Biochemist: How does a nanobody grip a patch of helices and loops where greasy side chains sit among polar groups that are costly to strip of water? That is the problem posed by our target, a transcriptional regulator from Pseudomonadota.

The target sequence: MKKTAAPADSGKPIEPILPRVGLSKWAQIAPFIPMCRESWRKLGLAGKAPQPIRMSRTHSCYSNAEVHWWLQHPLGYAMAPHEGQEAA

The starting nanobody: QVQLVETGGGSVQAGDSLTLSCAASERTDDAIAMGWYRQVPGKEREPVAALNFILPRPNYADSVEGRFTISRDNAKNTMYLRMSSLKPEDTAVYYCAALLLSGDHPLAVYWGQGTQVTVSS

Folding the sequences together gives this model.
Amino acid sequence: MKKTAAPADSGKPIEPILPRVGLSKWAQIAPFIPMCRESWRKLGLAGKAPQPIRMSRTHSCYSNAEVHWWLQHPLGYAMAPHEGQEAA
Amino acid sequence: QVQLVETGGGSVQAGDSLTLSCAASERTDDAIAMGWYRQVPGKEREPVAALNFILPRPNYADSVEGRFTISRDNAKNTMYLRMSSLKPEDTAVYYCAALLLSGDHPLAVYWGQGTQVTVSS
Repeated sequence: MKKTAAPADSGKPIEPILPRVGLSKWAQIAPFIPMCRESWRKLGLAGKAPQPIRMSRTHSCYSNAEVHWWLQHPLGYAMAPHEGQEAA
Repeated sequence: QVQLVETGGGSVQAGDSLTLSCAASERTDDAIAMGWYRQVPGKEREPVAALNFILPRPNYADSVEGRFTISRDNAKNTMYLRMSSLKPEDTAVYYCAALLLSGDHPLAVYWGQGTQVTVSS
């Protein structure tokens, strides 16, 4: 008999849609990213994808706006100058 | 190791149409996006059009929107840029580019050798 009180799973169901503003953790963006976390991290280090924003020593988040930009135009994101990458 | 080869460039008159092709040496199943860039001597390379394989929505530079169409034939492993209503300012070397998952190397964008497009008044 399965009880109606399912175990609490942290109260954070996986969102099917990524918010357009604010911050998200990897788990929230992962359903939209077509690669594993390590590949994503390396792509970010190369300037070809959004890099995480460190919230603490052990917590990082991503800008939802940056992730949406990458999702909408990955090649454009990869080729565009980012903050601190001004041409010359 | 994907190699990209552009074809279809040439000289045309203003108002004409021209279609560029970009053939990949192998399937680009790992591609995130592919696109076209162009460069006029003495200027920076600029984006023209891109296909997004995550969200099936093309992107176009403002200067070409409504005139150029990007498309892909998966069976032929080929991307196209249909250029219509060409203007002299469209004169440039056109480069095909692909963003692939390439592991830990910093360069994840692959480029073709380019094809010249010249539009006379």

Structural biologist: Every structure and binding outcome here is a computer prediction, with nothing measured. Numbering runs sequentially along each chain, not by an antibody scheme, and mutations are always in the binder.

Biochemist: Take A50Y/N59L, in CDR2. A50 grazes the target's H73 and L75, and N59 rests against H73. Does the pair sacrifice predicted binding strength?

Structural biologist: Yes, a great deal, and no reliable pose emerges. Tyrosine may be too bulky for alanine's place, but this round cannot separate the two mutations.

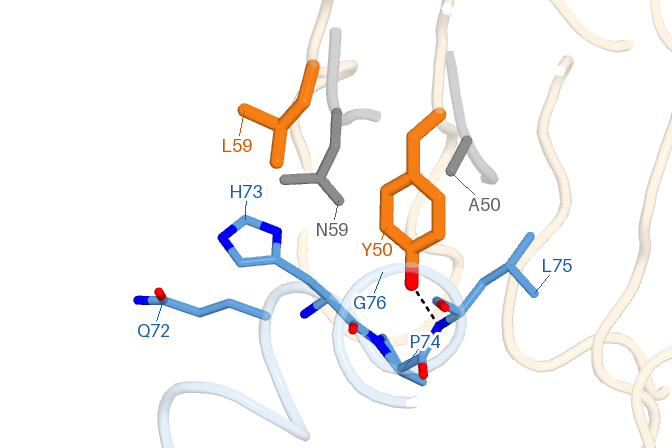
A50Y/N59L near target residues Q72 to G76, with old side chains gray, new ones orange and the target blue. Throughout, dashed lines are the polar contacts of just the one model drawn; the text counts only contacts that most of the models share.

Biochemist: In G35P/L101F/D104L, G35 in CDR1 brushes the target's L75. In CDR3, L101 meets the target's M35 and D104 has no lasting partner. Is the modelled grip firmer than the starting design's?

Structural biologist: No, far less firm, with no trustworthy placement. Proline could distort the strand, or phenylalanine could crowd the interface; the cause is unresolved.

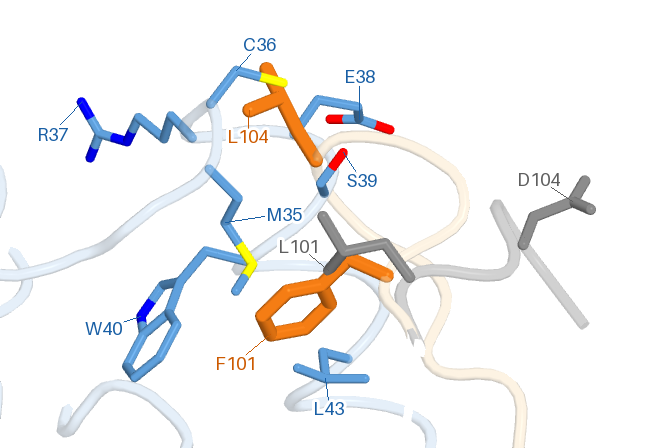
L101F and D104L laid onto the earlier pose, near target residues M35 to W40 and L43.

Biochemist: Consider N52E/L99Y. N52 in CDR2 hydrogen-bonds to the target's L71 and Q72 backbone and touches P74, while L99 in CDR3 lies against target P74 and A78. Does this strengthen the predicted hold?

Structural biologist: No, it gets much weaker, and the pose is again uncertain. Glutamate lacks asparagine's hydrogen-bond donor and tyrosine needs extra room, so either could be responsible.

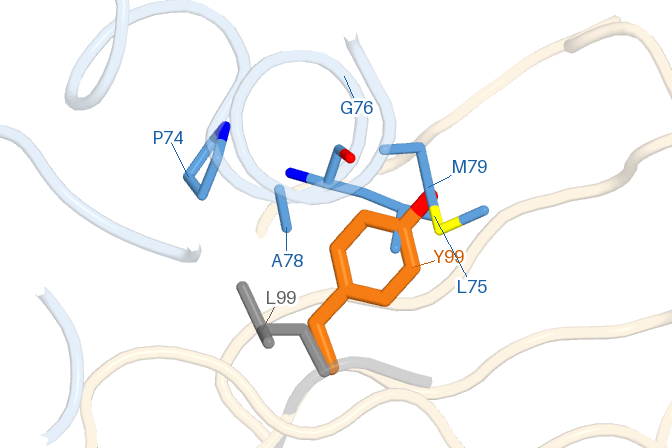
L99Y laid onto the earlier pose, near target P74, L75, G76, A78 and M79.

Biochemist: Is N59L alone, changing that contact with the target's H73, expected to increase affinity?

Structural biologist: No real change is expected, so the starting design stays. Leucine also rests on H73. That points to A50Y, alone or in combination, as the trouble in the first round.

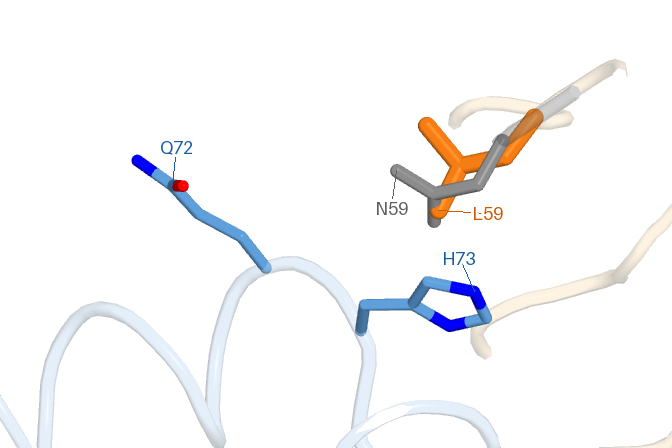
N59L beside target Q72 and H73.

Biochemist: In CDR2, I54 covers the target's P34, W70 and L71, and L55 leans on L71 and Q72. Does I54F/L55A cost predicted strength?

Structural biologist: No, it is about preserved, and the pair is not kept. F54 retains those contacts and adds target P74, A55 loses touch, and the binder's L101 reaches target S39. Gains may offset losses, or neither may matter much.

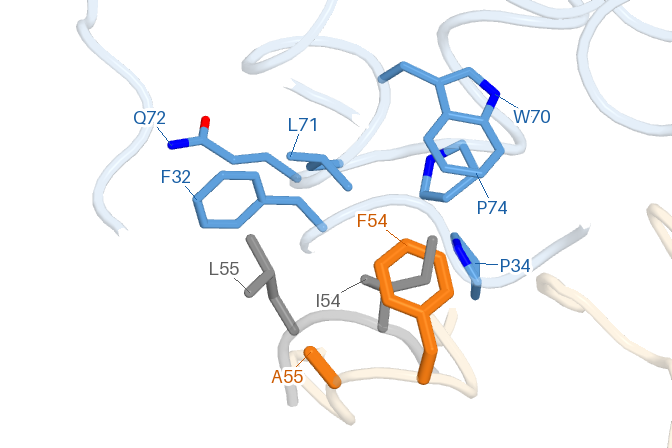
I54F/L55A among target F32, P34, W70, L71, Q72 and P74.

Biochemist: H105 in CDR3 makes no steady contact. I'm curious whether H105D leaves the target more firmly bound in the prediction.

Structural biologist: Yes, more firmly, making this the best design so far. Aspartate has no steady partner either, so contacts do not explain it. An effect on loop shape or charge is possible.

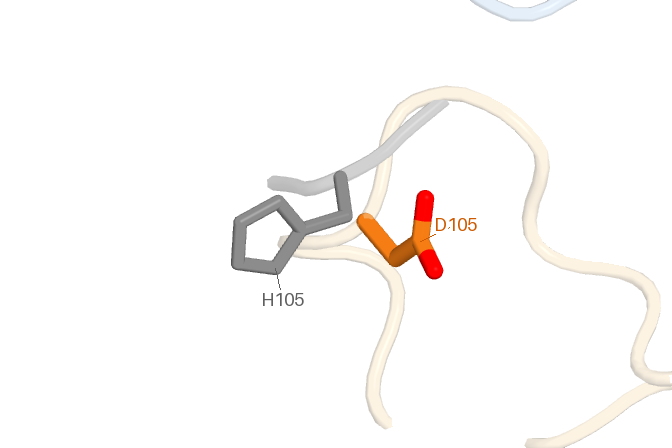
H105D, with no target residue close enough to draw.

Biochemist: On that background comes P56R/L107P. P56 in CDR2 has no stable contact, and L107 in CDR3 only skims the target's K48. Does the computed hold strengthen?

Structural biologist: Yes, and both mutations carry forward. R56 finds no partner, but P107 settles against target K42 and L43. The binder's I32 gains target L43, and V109 trades target K48 for L75. Proline may stiffen CDR3 in a useful shape, though the credit cannot yet be divided.

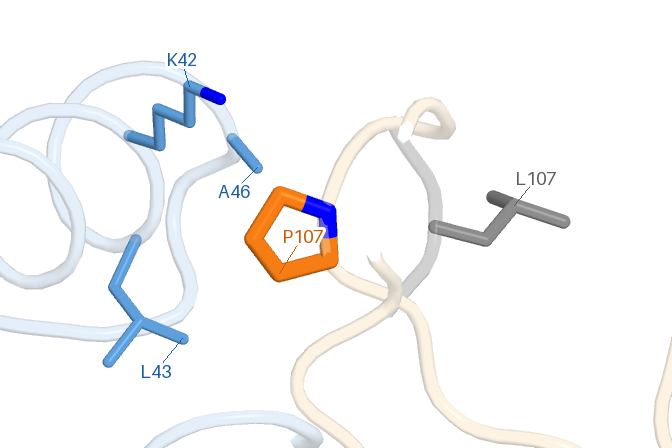
L107P near target K42, L43 and A46, with the old binder laid onto the new pose.

Biochemist: The binder's M34, in CDR1, hardly reaches the target's L75. Is M34L expected to raise affinity?

Structural biologist: No, a decrease is expected. Leucine is just as marginal there, and the binder's L101 loses target L43. This position usually faces the nanobody core, so a different shape may disturb the loops indirectly.

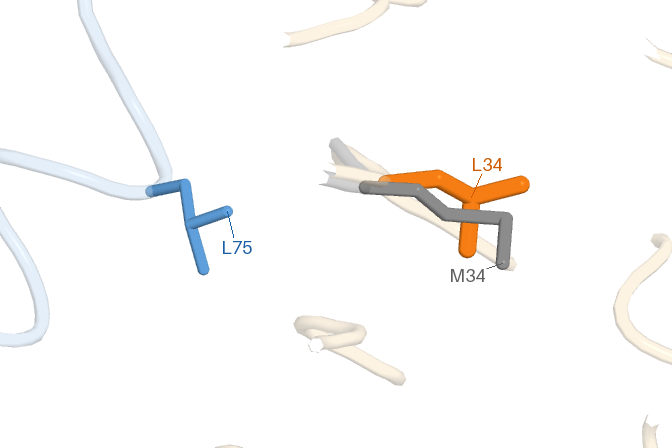
M34L near target L75.

Biochemist: Does L55S, replacing the leucine against target L71 and Q72, sacrifice predicted strength?

Structural biologist: No, it is roughly preserved, and the best design so far stands. Serine makes no steady contact, and the binder's R57 loses a hydrogen bond to target Q72. Those contacts seem dispensable.

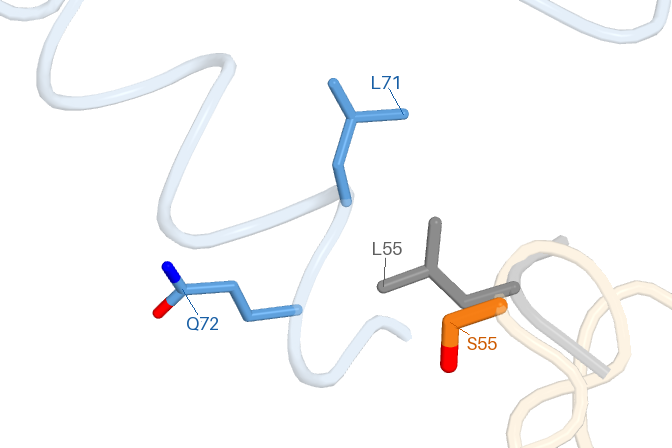
L55S beside target L71 and Q72.

Biochemist: N52D alters the residue bonded to the target's L71 and Q72 backbone. Is the modelled complex firmer than with the best design so far?

Structural biologist: No, less firm. D52 still touches target P74, but the hydrogen bonds vanish. The binder's L55 also loses target Q72, while P107 gains A46. Aspartate has nearly the same shape, so the likely need is an amide NH2 to donate to backbone carbonyls.

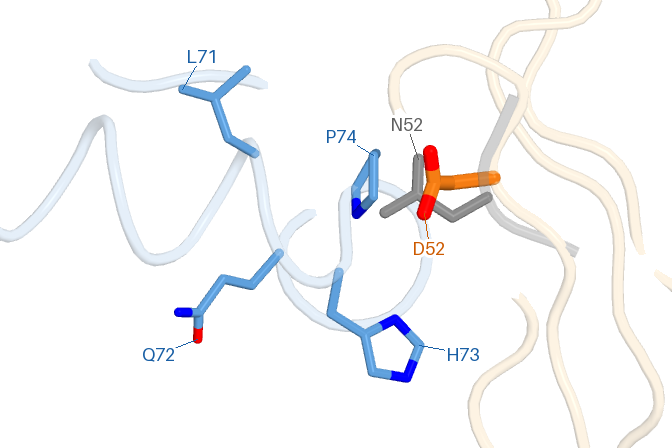
N52D beside target L71, Q72, H73 and P74.

Biochemist: P107 sits against the target's K42 and L43. Does reverting it, P107L, strengthen the predicted hold?

Structural biologist: No, it weakens. Leucine merely grazes target K48, and amid other rearrangements the binder's I32 loses target L43 and V109 slips from L75 back to K48. Since R56 remains, this isolates a benefit from proline, probably through both packing and loop shape.

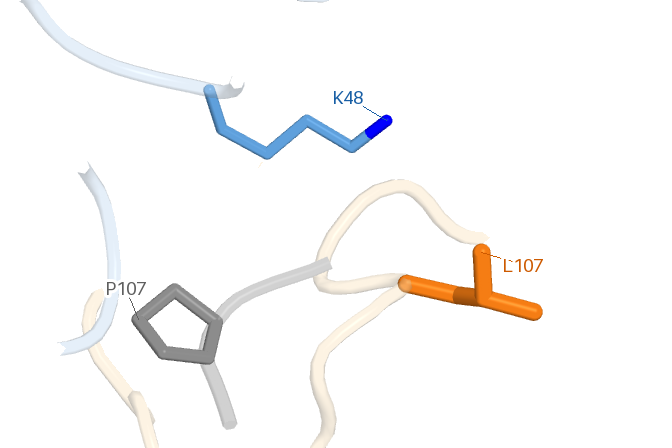
P107L near target K48, with the old binder laid onto the new pose.

Biochemist: Now I32V/L55H/V109A. I32 in CDR1 touches target L43, W70 and P74; L55 touches L71 and Q72; V109 in CDR3 touches L75 and M79. Is higher affinity expected?

Structural biologist: No, a large decrease is expected. The pose shifts: V32 meets target P34, H55 meets target F32, and A109 scarcely reaches L75. The binder's framework Y37 gains backbone hydrogen bonds to target L75 and G76, but N52 loses its bond to Q72. Trimming two hydrophobic side chains may cost too much packing, though no mutation is isolated.

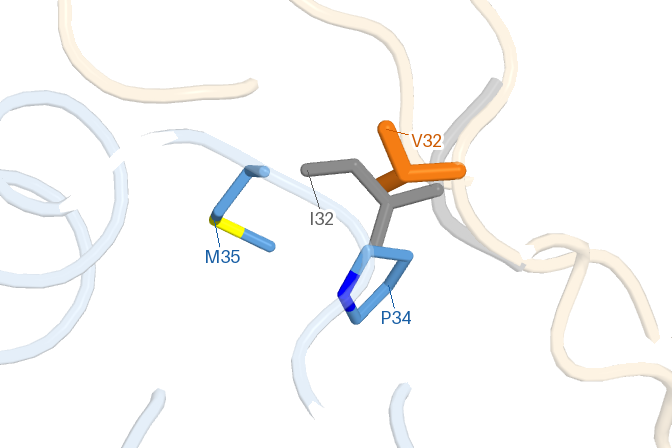
I32V near target P34 and M35, with the old binder laid onto the new pose.

Biochemist: D30 in CDR1 has no steady partner, and V109 lies on target L75 and M79. Does D30N/V109E give up predicted strength?

Structural biologist: No, it stays about level, and neither is kept. N30 remains unengaged. In a shifted pose, E109 rests on target L75 and hydrogen-bonds to the G76 backbone, while Y37 bonds to the L75 backbone. The binder's I32 exchanges target L43 and W70 for P34, so new bonds may balance lost packing.

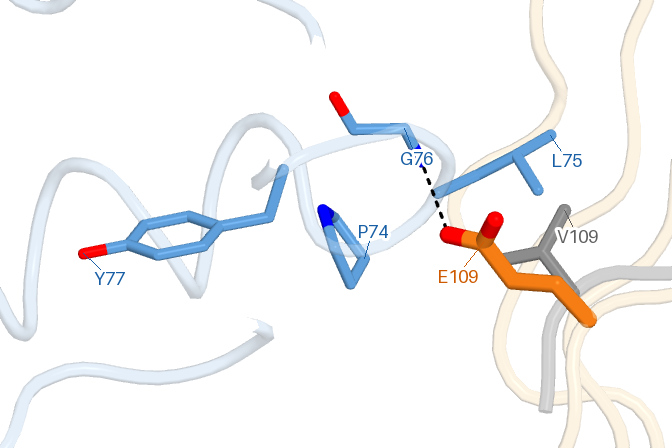
V109E beside target P74 to Y77, with the old binder laid onto the new pose.

Biochemist: In L55V/R57I/P107L, L55 contacts target L71 and Q72, R57 in CDR2 hydrogen-bonds to Q72, and P107 contacts K42 and L43. Is the target held more firmly in the model?

Structural biologist: No, far less firmly. V55 just brushes target L71, I57 has no partner, and L107 only skims A46 and K48. A new hydrogen bond from the binder's N59 to target H73 does not compensate. Losing proline already hurts alone, and the CDR2 mutations probably add to that.

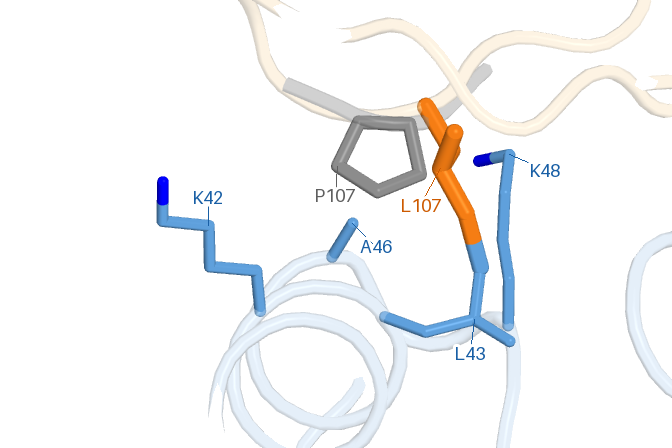
P107L near target K42, L43, A46 and K48.

Biochemist: M34F/N52I changes the methionine grazing target L75 and the asparagine bonded to the L71 and Q72 backbone. Does the computed hold strengthen?

Structural biologist: No, it becomes much weaker, and the pose moves. F34 still barely reaches target L75, I52 keeps only P74, and the binder's I32 leaves L43, W70 and P74 for P34. Isoleucine cannot donate those hydrogen bonds, and phenylalanine may strain the core; both could contribute.

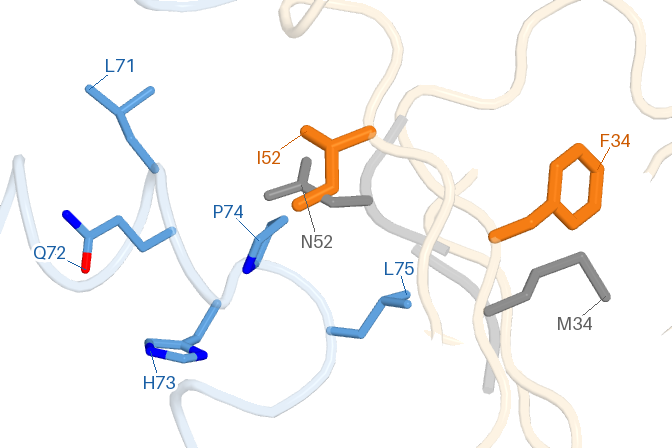
N52I and M34F near target L71 to L75.

Biochemist: Is I32A, shortening the side chain against target L43, W70 and P74, expected to increase affinity?

Structural biologist: No, a decrease is expected. Alanine retains only a faint touch on P74, and the binder's L99 loses target K48. A methyl group seems too small for this hydrophobic surface.

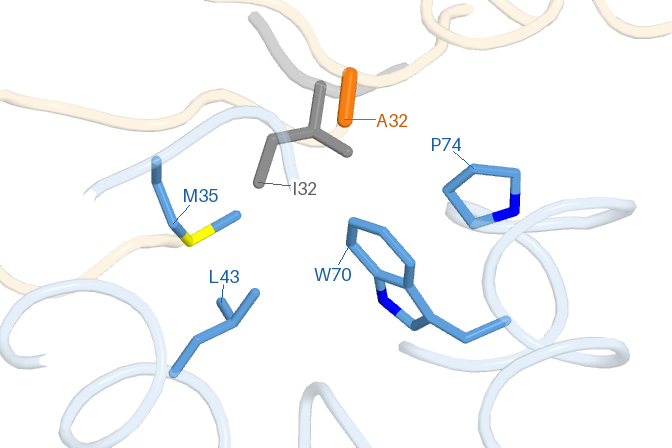
I32A among target M35, L43, W70 and P74.

Biochemist: Take I32L/P58I/V109E. I32 contacts target L43, W70 and P74, P58 in CDR2 has no steady partner, and V109 contacts L75 and M79. Does this sacrifice predicted strength?

Structural biologist: No, predicted strength improves, and all three carry forward. The pose shifts, placing L32 on target P34, while I58 stays unengaged. E109 rests on target L75 and bonds to the G76 backbone. The binder's Y37 bonds to the L75 backbone, A97 gains L75 and P106 gains K42, though A33 loses L75. V109E brought no gain alongside D30N, so I32L or P58I may help this pose pay off.

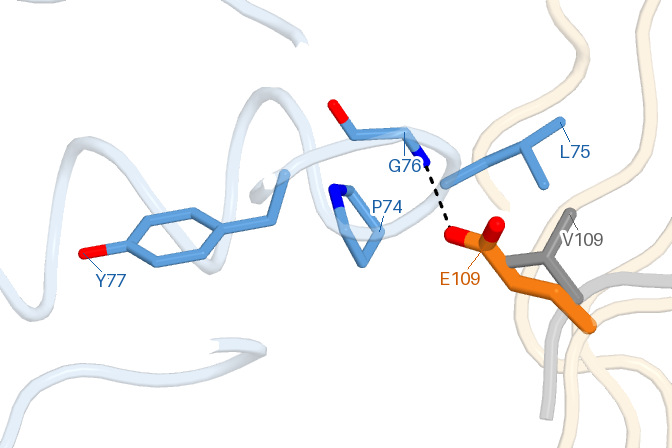
V109E beside target P74 to Y77, with the old binder laid onto the new pose.

Biochemist: S102 in CDR3 has no lasting contact. Does S102D give a firmer predicted grip than the best design so far?

Structural biologist: No, about as firm, so it is not kept. Aspartate also finds no partner, which probably explains the indifference.

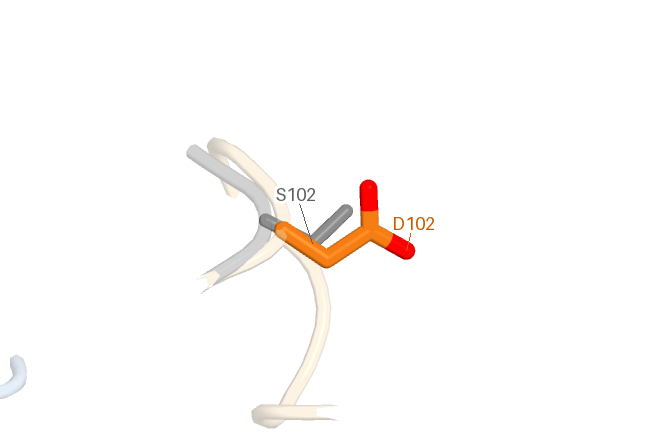
S102D, with no target residue close enough to draw.

Biochemist: Which design is best overall?

Structural biologist: The one carrying I32L/P56R/P58I/H105D/L107P/V109E. It is predicted to bind far better than the start, with a confidently modelled interface.

Its sequence: QVQLVETGGGSVQAGDSLTLSCAASERTDDALAMGWYRQVPGKEREPVAALNFILRRINYADSVEGRFTISRDNAKNTMYLRMSSLKPEDTAVYYCAALLLSGDDPPAEYWGQGTQVTVSS

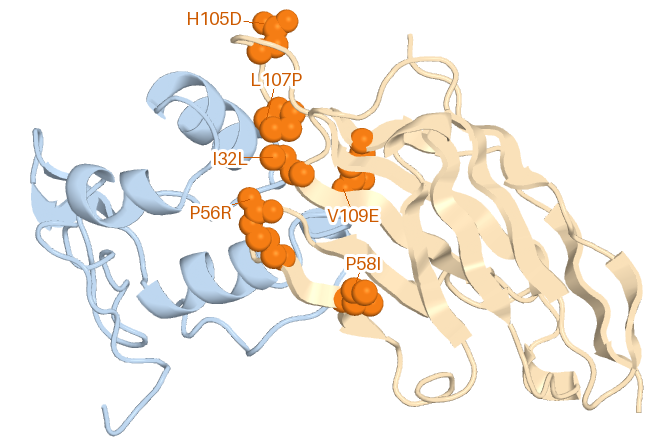
The final complex, with the target pale blue, the binder pale orange and side chains that differ from the start as orange spheres.

Biochemist: So what does this target want from a binder?

Structural biologist: The predictions favor hydrophobic cover combined with hydrogen bonds to its backbone. The binder's Y37, A97, L99 and E109 surround the target's P74 and L75, and Y37 and W111 cover M79. A sizeable hydrophobic residue suits binder positions 32 and 54, around target P34.

For polar anchors, they favor asparagine at 52, bonding to the target's L71 and Q72 backbone, and the best design adds Y37 and E109 at the L75 and G76 backbone. In CDR3, they favor proline at 107, finally against target M35 and L43, and aspartate at 105, whose backbone ends up bonded to target S39.

Binder positions 55, 59 and 102 tolerate the single substitutions tried. The predictions argue against removing the donor at 52, shrinking 32 to alanine, restoring leucine at 107 or replacing M34, and, less certainly, against bulk at 50.